# Supplementary Note: Sequential Redesign of a Nanobody Interface Against a YpoC Family Protein

The target was a YpoC family protein from Bacillales; the sequence used may be one domain of it.

Target sequence: MIAVNKQLISQIAVDDWYAKWDKLSSQIHEAHATRNGQAGQFMLEGIAHFIDFLCKASEIERYDAQQSYELLPLNSGERLAFVQGNPAQYASYRQLDELYKETKKRCARLRI

The binder was a nanobody, a single antibody domain of 122 residues. Its residues are numbered sequentially along the chain, not by an antibody scheme.

Starting binder sequence: QVQLQESGGGSVQAGGSLKLSCAASGRTFSLYIIGWFRQAPGQDREFVATILPSGSTYYADSVKGRFTISRDNAKNTGYLQMNSLKPEDTAVYYCAALSLIRRRGEPPKLYWGQGTQVTVSS

The two are predicted to dock like this:
């Protein structure tokens, strides 16, 4: 299991990270609501932003779906693979939003 | 820095076929998620297909059964085979690459090509 550096998951760091997802998730929600076709590209941006935080906080260069990470919630490997393959699907948006929310909550618990 | 260059666009009659290529620069092409998107006149850019590093492929409903995404890691190239083309497939097609590797000052990012025009006449 790859450990998190707890000094890199401060409330400020996590809140800054999550704020970008709040903006992206609003755009993805709007894209689905209006059926404008843009959900897929914003989803890929959100996935990159999620992986960037994982790599930064775990002090690694490369995400590996077969690896366990202290930072990540349950079944994250399968869940991330699903959203990576189906970025334009509403179910993928729901799943990525859950991963963001669960990871934010997990960071708060790991800080203690 | 990842750079992408599309080729293979052109004009074809409905029912015809085209094969698009996406040549990528970069050392870790085999680790990218490769995607194709398209933008018709007056429309937003929309998802067409992805291929994961594992080789797993995914398609928008509008192209399932007609389009095939593939990759050749030895040539650093992704492909989109487009069969049974329809006038509504007319668009600029963009290659995209999602890098999931964090290297010195280069966070994971979605990279885009310049686009290649596909025109399908009735």

Every structure and binding outcome described here was computed, not measured, and any of them could be mistaken.

In the starting model, the third binding loop (CDR3) supplied much of the interface. Binder L98, L100 and P108 lay against a nonpolar patch of target helix formed by I47, A48 and I51, and L110 covered target L44. Beside them, binder R102 formed a salt bridge with target D52, packed against C55 and K56, and made a backbone hydrogen bond to E61. The other loops met a second region: I33 and L52 rested on target Q84, the T50 side chain hydrogen-bonded to the backbone of G85, and Y58 covered G85 and N86. Framework residues also took part, with F37 against target G40, Q41 and L44, F47 against P87 and A88, and W112 against Q41.

Each round below introduced one or more replacements into the best design so far, called the reference. At the outset this was the starting design.

## 1. I101->H

One would expect the I101->H variant to bind the target about as tightly as the reference, which therefore stayed unchanged. I101 sits in CDR3, where the isoleucine made only marginal contact with target E61 and R62. The modelled histidine packed more definitely against R62. Binder R102 also came near target K56, placing two positive charges close together. That repulsion may have offset the small gain at R62.

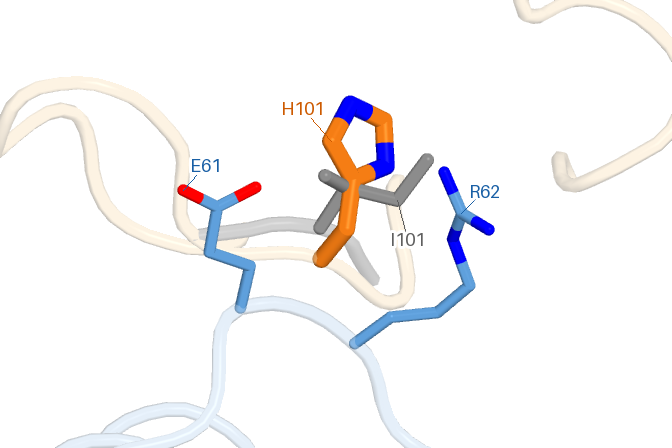
Close-up of I101->H, with the old side chain in gray, the new one in orange and target residues E61 and R62 in blue. Only one of the repeated predictions is pictured each time, with dashes for its possible hydrogen bonds; a bond that most other predictions lack is treated as absent in the text.

## 2. L110->Y

Relative to the reference, L110->Y was predicted to bind far worse, and it was not carried forward. Position 110 lies near the end of CDR3, where leucine packed on target L44. Tyrosine kept that contact and added one with E45, but binder P108 lost its packing on A48, and R102 again approached K56. A likely reason is size: the bulkier aromatic ring appears to have gained a neighbor at the expense of better contacts elsewhere in the loop.

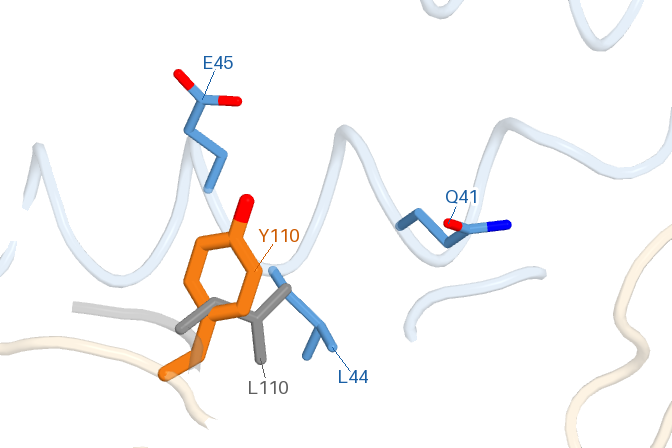
Close-up of L110->Y, with target residues Q41, L44 and E45.

## 3. T50->S + Y58->L + I101->H

When T50->S + Y58->L + I101->H was introduced into the reference, predicted binding declined sharply, so the starting design remained the reference. T50 and Y58 belong to CDR2. Before the change, the threonine side chain held the backbone of target G85, while the tyrosine ring covered G85 and N86. The model did not place the new side chains reliably enough to describe their contacts. Since I101->H alone had been predicted to be neutral, the loss probably came from T50->S, Y58->L or the two together. Leucine lacks tyrosine's aromatic ring and hydroxyl, which may have weakened the cover over G85 and N86.

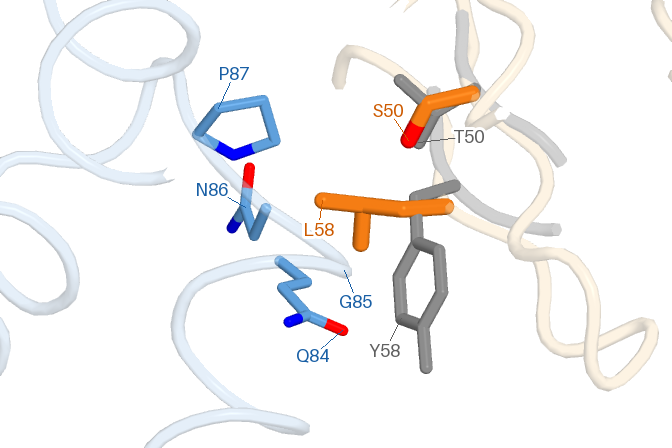
Close-up of Y58->L and T50->S, with target residues Q84, G85, N86 and P87.

## 4. I33->D + R102->K + P108->W

One would expect the I33->D + R102->K + P108->W variant to bind the target far more weakly than the reference, and none of the three was kept. In the reference, I33 in CDR1 packed on target Q84, R102 paired with D52 and packed on C55 and K56, and P108 sat against A48, I51 and D52. No trustworthy arrangement emerged for the replacements. Lysine preserved the positive charge at 102, but aspartate put a negative charge where a nonpolar side chain had packed, and tryptophan was far larger than proline. Either change could plausibly have been harmful, though the round cannot divide the blame.

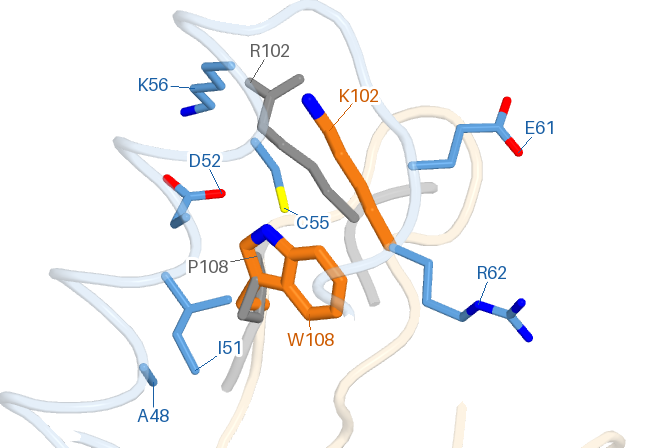
Close-up of P108->W and R102->K, with target residues A48, I51, D52, C55, K56, E61 and R62.

## 5. L31->V + L52->T + L100->E

Relative to the reference, L31->V + L52->T + L100->E was predicted to bind far worse, and the starting design was retained. L31 in CDR1 had made slight contact with target R62, L52 in CDR2 had packed on Q84, and L100 in CDR3 had packed on I51. The new side chains could not be positioned dependably. Glutamate at 100 is a reasonable suspect, because it set a charged group where leucine had met a nonpolar isoleucine, but the other two replacements also trimmed nonpolar bulk and may have contributed.

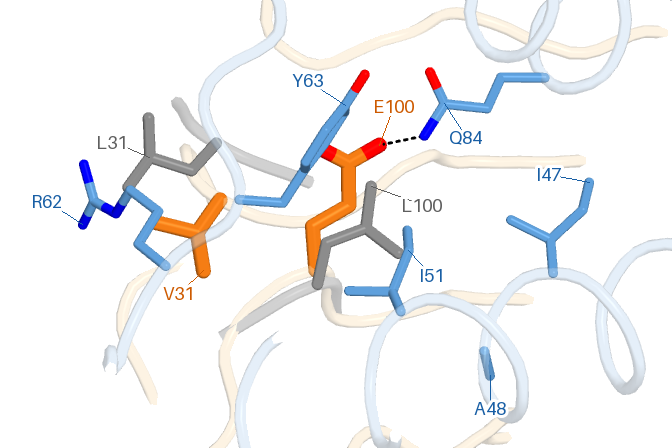
Close-up of L100->E and L31->V, with target residues I47, A48, I51, R62, Y63 and Q84.

## 6. R102->I

When R102->I was introduced into the reference, predicted binding declined by a large margin, and arginine was kept. This single replacement gave a clear comparison. The modelled isoleucine still packed on target C55 and K56, added packing on E61 and retained the backbone hydrogen bond to E61. Neighboring I101 even gained contact with R62. What disappeared was the salt bridge to D52. The likely inference is that the positive charge at 102 mattered more than nonpolar contact there.

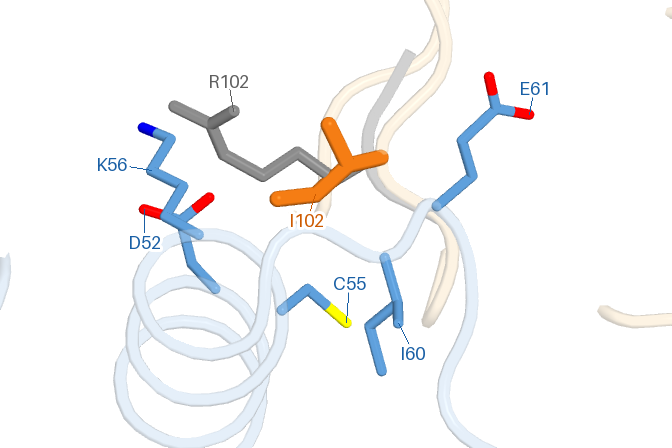
Close-up of R102->I, with target residues D52, C55, K56, I60 and E61.

## 7. L52->I + Y58->F

One would expect the L52->I + Y58->F variant to bind the target more weakly than the reference, which again stayed in place. Both CDR2 replacements were conservative, and both preserved the listed contacts: isoleucine packed on target Q84, and phenylalanine on G85 and N86. The differences lay elsewhere, as framework residue D44 lost its packing on N36 and binder R102 moved near K56. These shifts may have contributed, but the direct contacts gave no clear reason for the drop, and the pair could not be separated here.

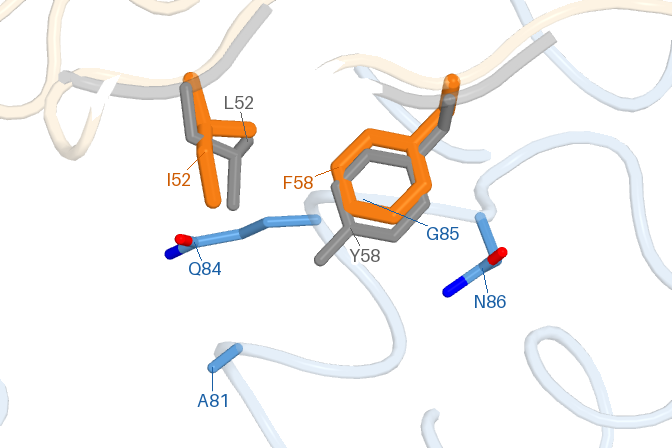
Close-up of Y58->F and L52->I, with target residues A81, Q84, G85 and N86.

## 8. S99->T + L110->V

Relative to the reference, S99->T + L110->V was predicted to bind better, and the double variant became the new reference. Both residues are in CDR3. Position 99 had no steady target contact before or after. Valine at 110 continued to pack on target L44, as leucine had, while L100 gained packing on Y63. The smaller nonpolar side chain at 110 may have let the loop settle more favorably, but the contacts alone did not establish this, nor could the benefit be assigned to either replacement.

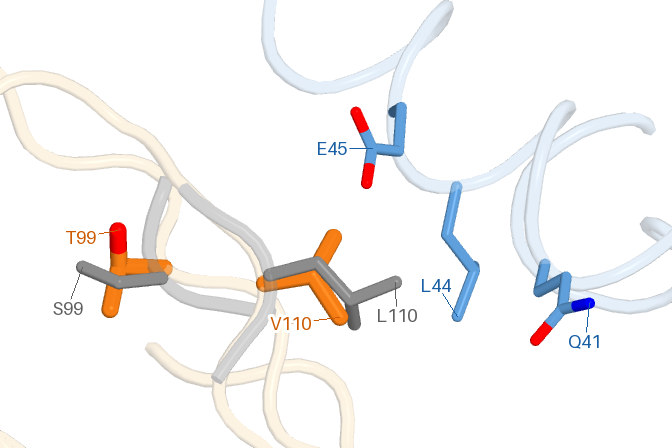
Close-up of L110->V and S99->T, with target residues Q41, L44 and E45.

## 9. I33->V

When I33->V was introduced into the reference, predicted binding improved, and valine was carried forward alongside T99 and V110. In CDR1, both the old and new side chains packed on target Q84, with no other change in contacts. Valine is slightly smaller and still nonpolar, so a better fit is possible, but the unchanged contact did not itself explain the gain.

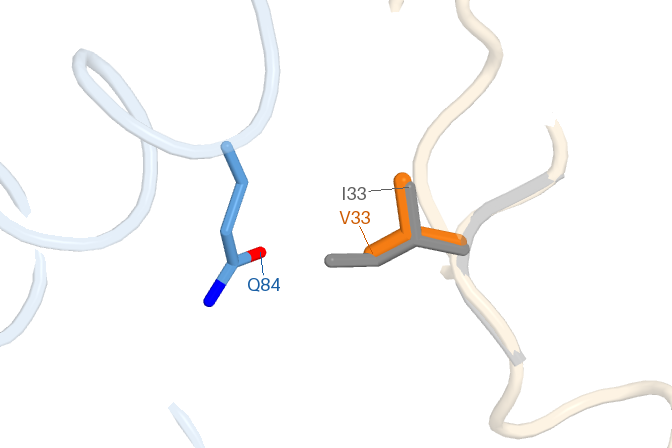
Close-up of I33->V, with target residue Q84.

## 10. L31->F + L52->F

One would expect the L31->F + L52->F variant to bind the target far more weakly than the reference, and neither phenylalanine was kept. F31 still packed on target R62, and F52 kept the leucine's contacts with A81 and Q84 while adding G85. Around them, however, V33 lost Q84, T50 lost its hydrogen bond to the G85 backbone, and Y58 lost N86. The added aromatic bulk probably disturbed this neighborhood, although the round did not show which phenylalanine was responsible.

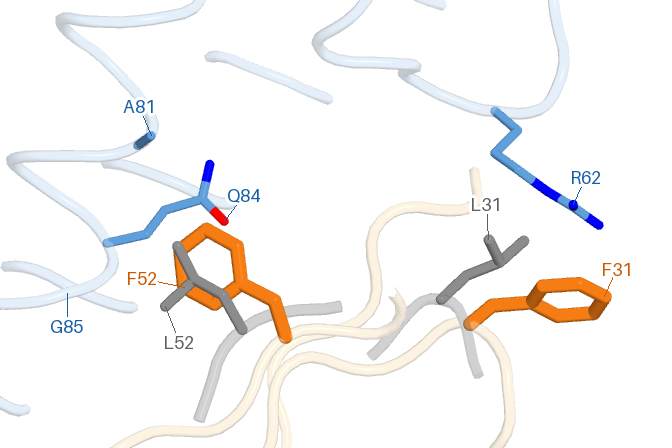
Close-up of L52->F and L31->F, with target residues R62, A81, Q84 and G85.

## 11. L31->F + Y58->D + P107->R

Relative to the reference, L31->F + Y58->D + P107->R was predicted to bind worse, and the reference stood. F31 kept its packing on target R62. R107 gained a salt bridge with D52, where proline had made only passing contact. D58 retained N86 but lost G85, and contacts also disappeared between L52 and A81 and between L100 and Y63. Exchanging an aromatic ring for a small charged side chain at 58 may have cost more than the new salt bridge returned, but the three effects remained entangled.

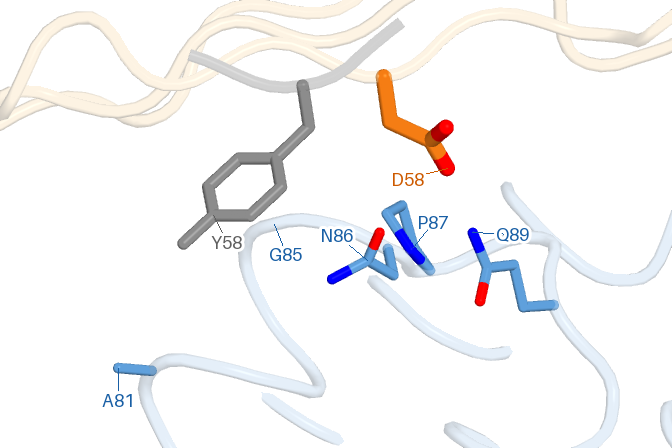
Close-up of Y58->D, with target residues A81, G85, N86, P87 and Q89.

## 12. L31->W + L52->N

When L31->W + L52->N was introduced into the reference, predicted binding declined greatly, and both leucines were retained. W31 still packed on target R62. At 52, leucine had packed on A81 and Q84, whereas asparagine held no steady target contact. The shorter, polar side chain was a poor substitute for leucine's nonpolar bulk, which probably explains part of the loss, though tryptophan's share was not isolated.

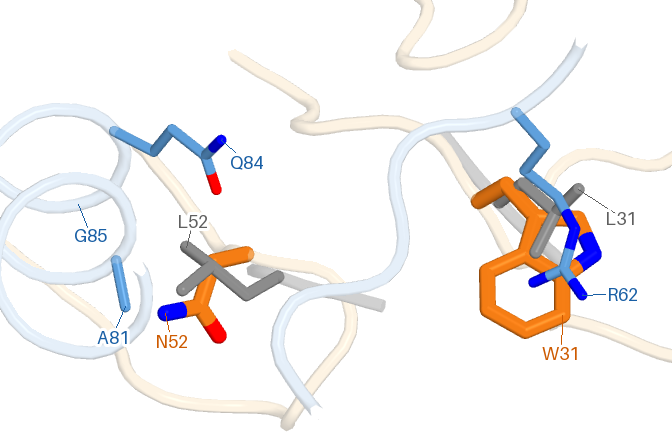
Close-up of L52->N and L31->W, with target residues R62, A81, Q84 and G85.

## 13. Y58->W + L100->T + P107->T

One would expect the Y58->W + L100->T + P107->T variant to bind the target more weakly than the reference, so none of these replacements advanced. W58 kept the packing on target G85 and N86, and T107 touched D52 as lightly as proline had. At 100, threonine kept the backbone hydrogen bond to Y63 but lost the side-chain packing on that residue, contacting I51 instead. Reduced nonpolar cover at 100 is one plausible cause, but not a proven one, since all three changes were made together.

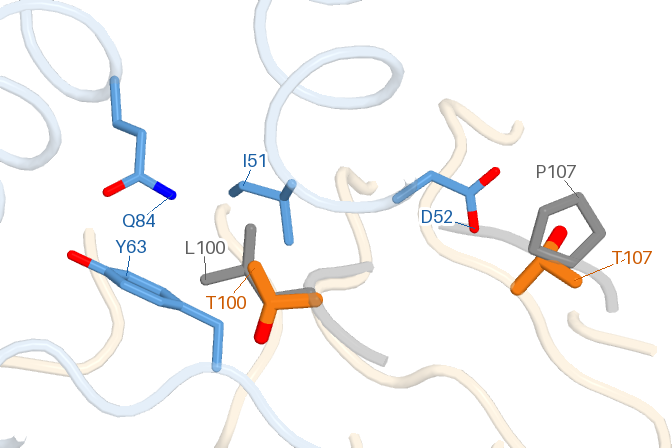
Close-up of L100->T and P107->T, with target residues I51, D52, Y63 and Q84.

## 14. Y58->F

Relative to the reference, Y58->F was predicted to bind about the same, and tyrosine stayed for the time being. Both aromatic rings packed on target G85 and N86. Because only the hydroxyl was removed, the result suggests that the ring did most of the useful work at this position.

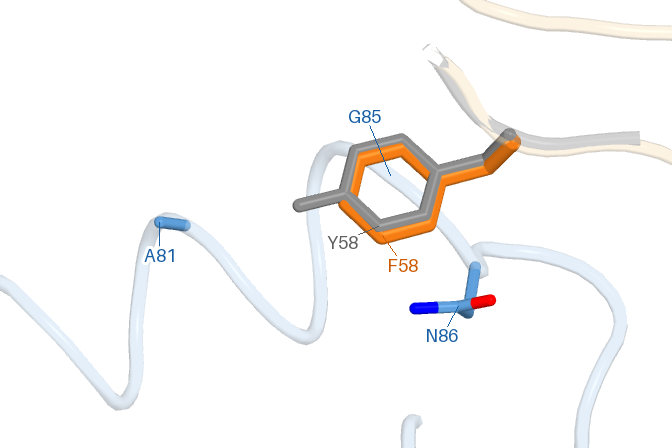
Close-up of Y58->F, with target residues A81, G85 and N86.

## 15. L52->I

When L52->I was introduced into the reference, predicted binding held steady, and leucine was retained. Isoleucine packed on the same target residues, A81 and Q84, while T50 gained contact with P87. The two side chains are similar in size and equally nonpolar, which fits the near-equivalence.

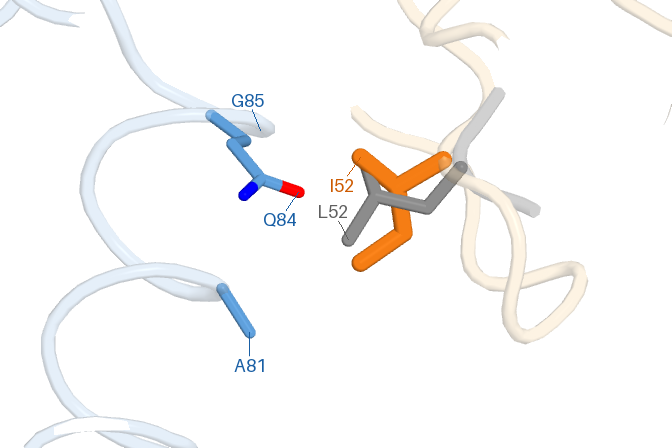
Close-up of L52->I, with target residues A81, Q84 and G85.

## 16. Y58->F + A96->F + I101->H

One would expect the Y58->F + A96->F + I101->H variant to bind the target more tightly than the reference, and all three replacements were carried forward. In CDR3, A96 had scarcely reached target L44, whereas F96 packed firmly on it. H101 packed on R62, and F58 kept G85 but lost N86. Framework contacts shifted as well: W112 gained L44 while F37 lost it. Y58->F and I101->H had each looked neutral alone in earlier references, so the added nonpolar surface at 96 is a likely contributor. A joint effect remained possible, because A96->F was not tried alone.

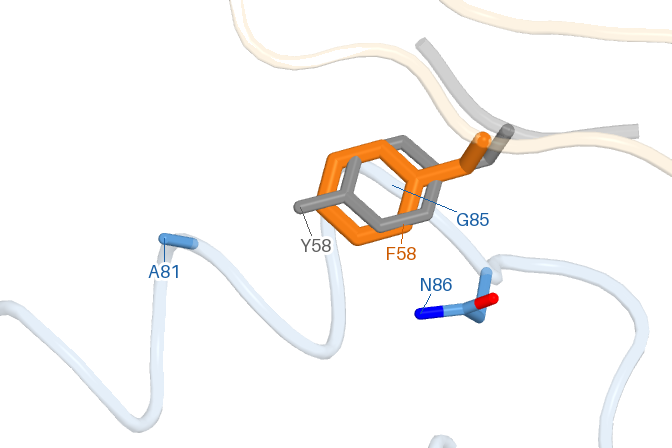
Close-up of Y58->F, with target residues A81, G85 and N86.

## 17. F96->W + L98->V

Relative to the reference, F96->W + L98->V was predicted to bind worse, and F96 and L98 were kept. W96 still packed on target L44 and also reached P87. V98, however, gave up leucine's contacts with I47 and A48 and packed on L44 instead. Losing nonpolar cover over the helix may have outweighed the new contacts, but the round did not separate the two replacements.

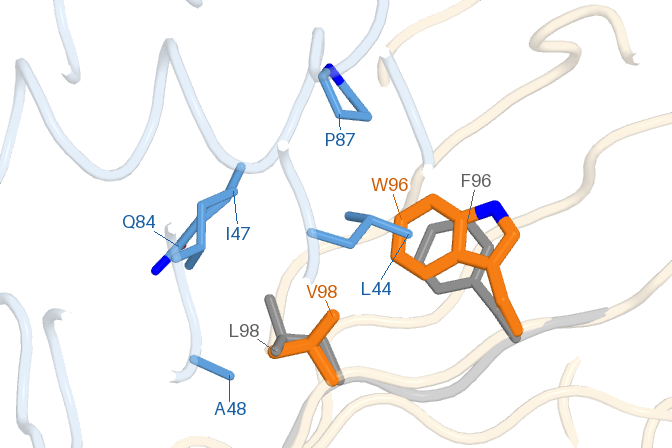
Close-up of L98->V and F96->W, with target residues L44, I47, A48, Q84 and P87.

## The resulting design

The best design carried I33->V, Y58->F, A96->F, S99->T, I101->H and L110->V. It was predicted to bind far better than the starting design.

Final binder sequence: QVQLQESGGGSVQAGGSLKLSCAASGRTFSLYVIGWFRQAPGQDREFVATILPSGSTFYADSVKGRFTISRDNAKNTGYLQMNSLKPEDTAVYYCFALTLHRRRGEPPKVYWGQGTQVTVSS

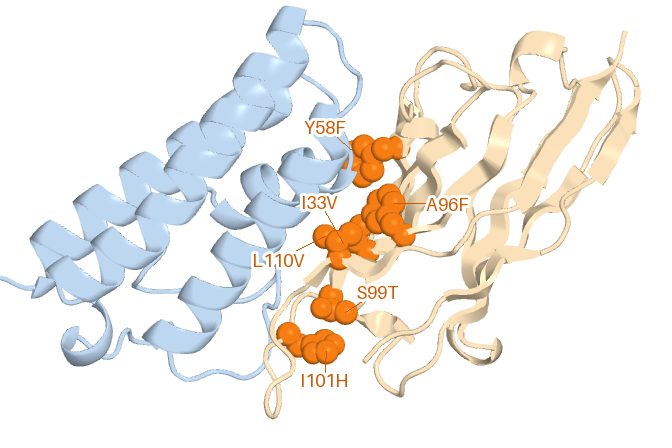
The whole final complex, with the target in pale blue, the binder in pale orange and the side chains that differ from the start as orange spheres.

## What this target wants from a binder

The predictions favor a nonpolar CDR3 surface against the target helix, anchored by a positive charge. L98 and P108 covered I47, A48 and I51, while F96 and V110 met L44. Valine at 110 appeared in an improved pair, whereas tyrosine there was strongly unfavorable by itself. Phenylalanine at 96 arrived in a favorable trio; tryptophan appeared only in a weaker pair.

Arginine at 102 is the best-supported charged contact. It faced D52, and isoleucine was a poor replacement despite keeping much of the packing. Lysine was tried only among other changes, so its suitability is unresolved. At 100, leucine is the safer choice, since glutamate and threonine appeared only in weaker combinations. Histidine was tolerated at 101.

Around Q84 and G85, the predictions favor compact nonpolar side chains: valine at 33, and leucine or isoleucine at 52. Position 58 suits a phenylalanine or tyrosine ring. T50 is worth preserving for its hydrogen bond to the G85 backbone, although its replacement was never isolated. L31 is also a cautious choice to keep, as its alternatives were tested only in losing combinations.

The main things to avoid are losing the charge at 102, adding bulk at 110, and placing polar or charged groups where nonpolar side chains pack. New contacts are not sufficient evidence of improvement: several variants gained them and were still predicted to bind worse.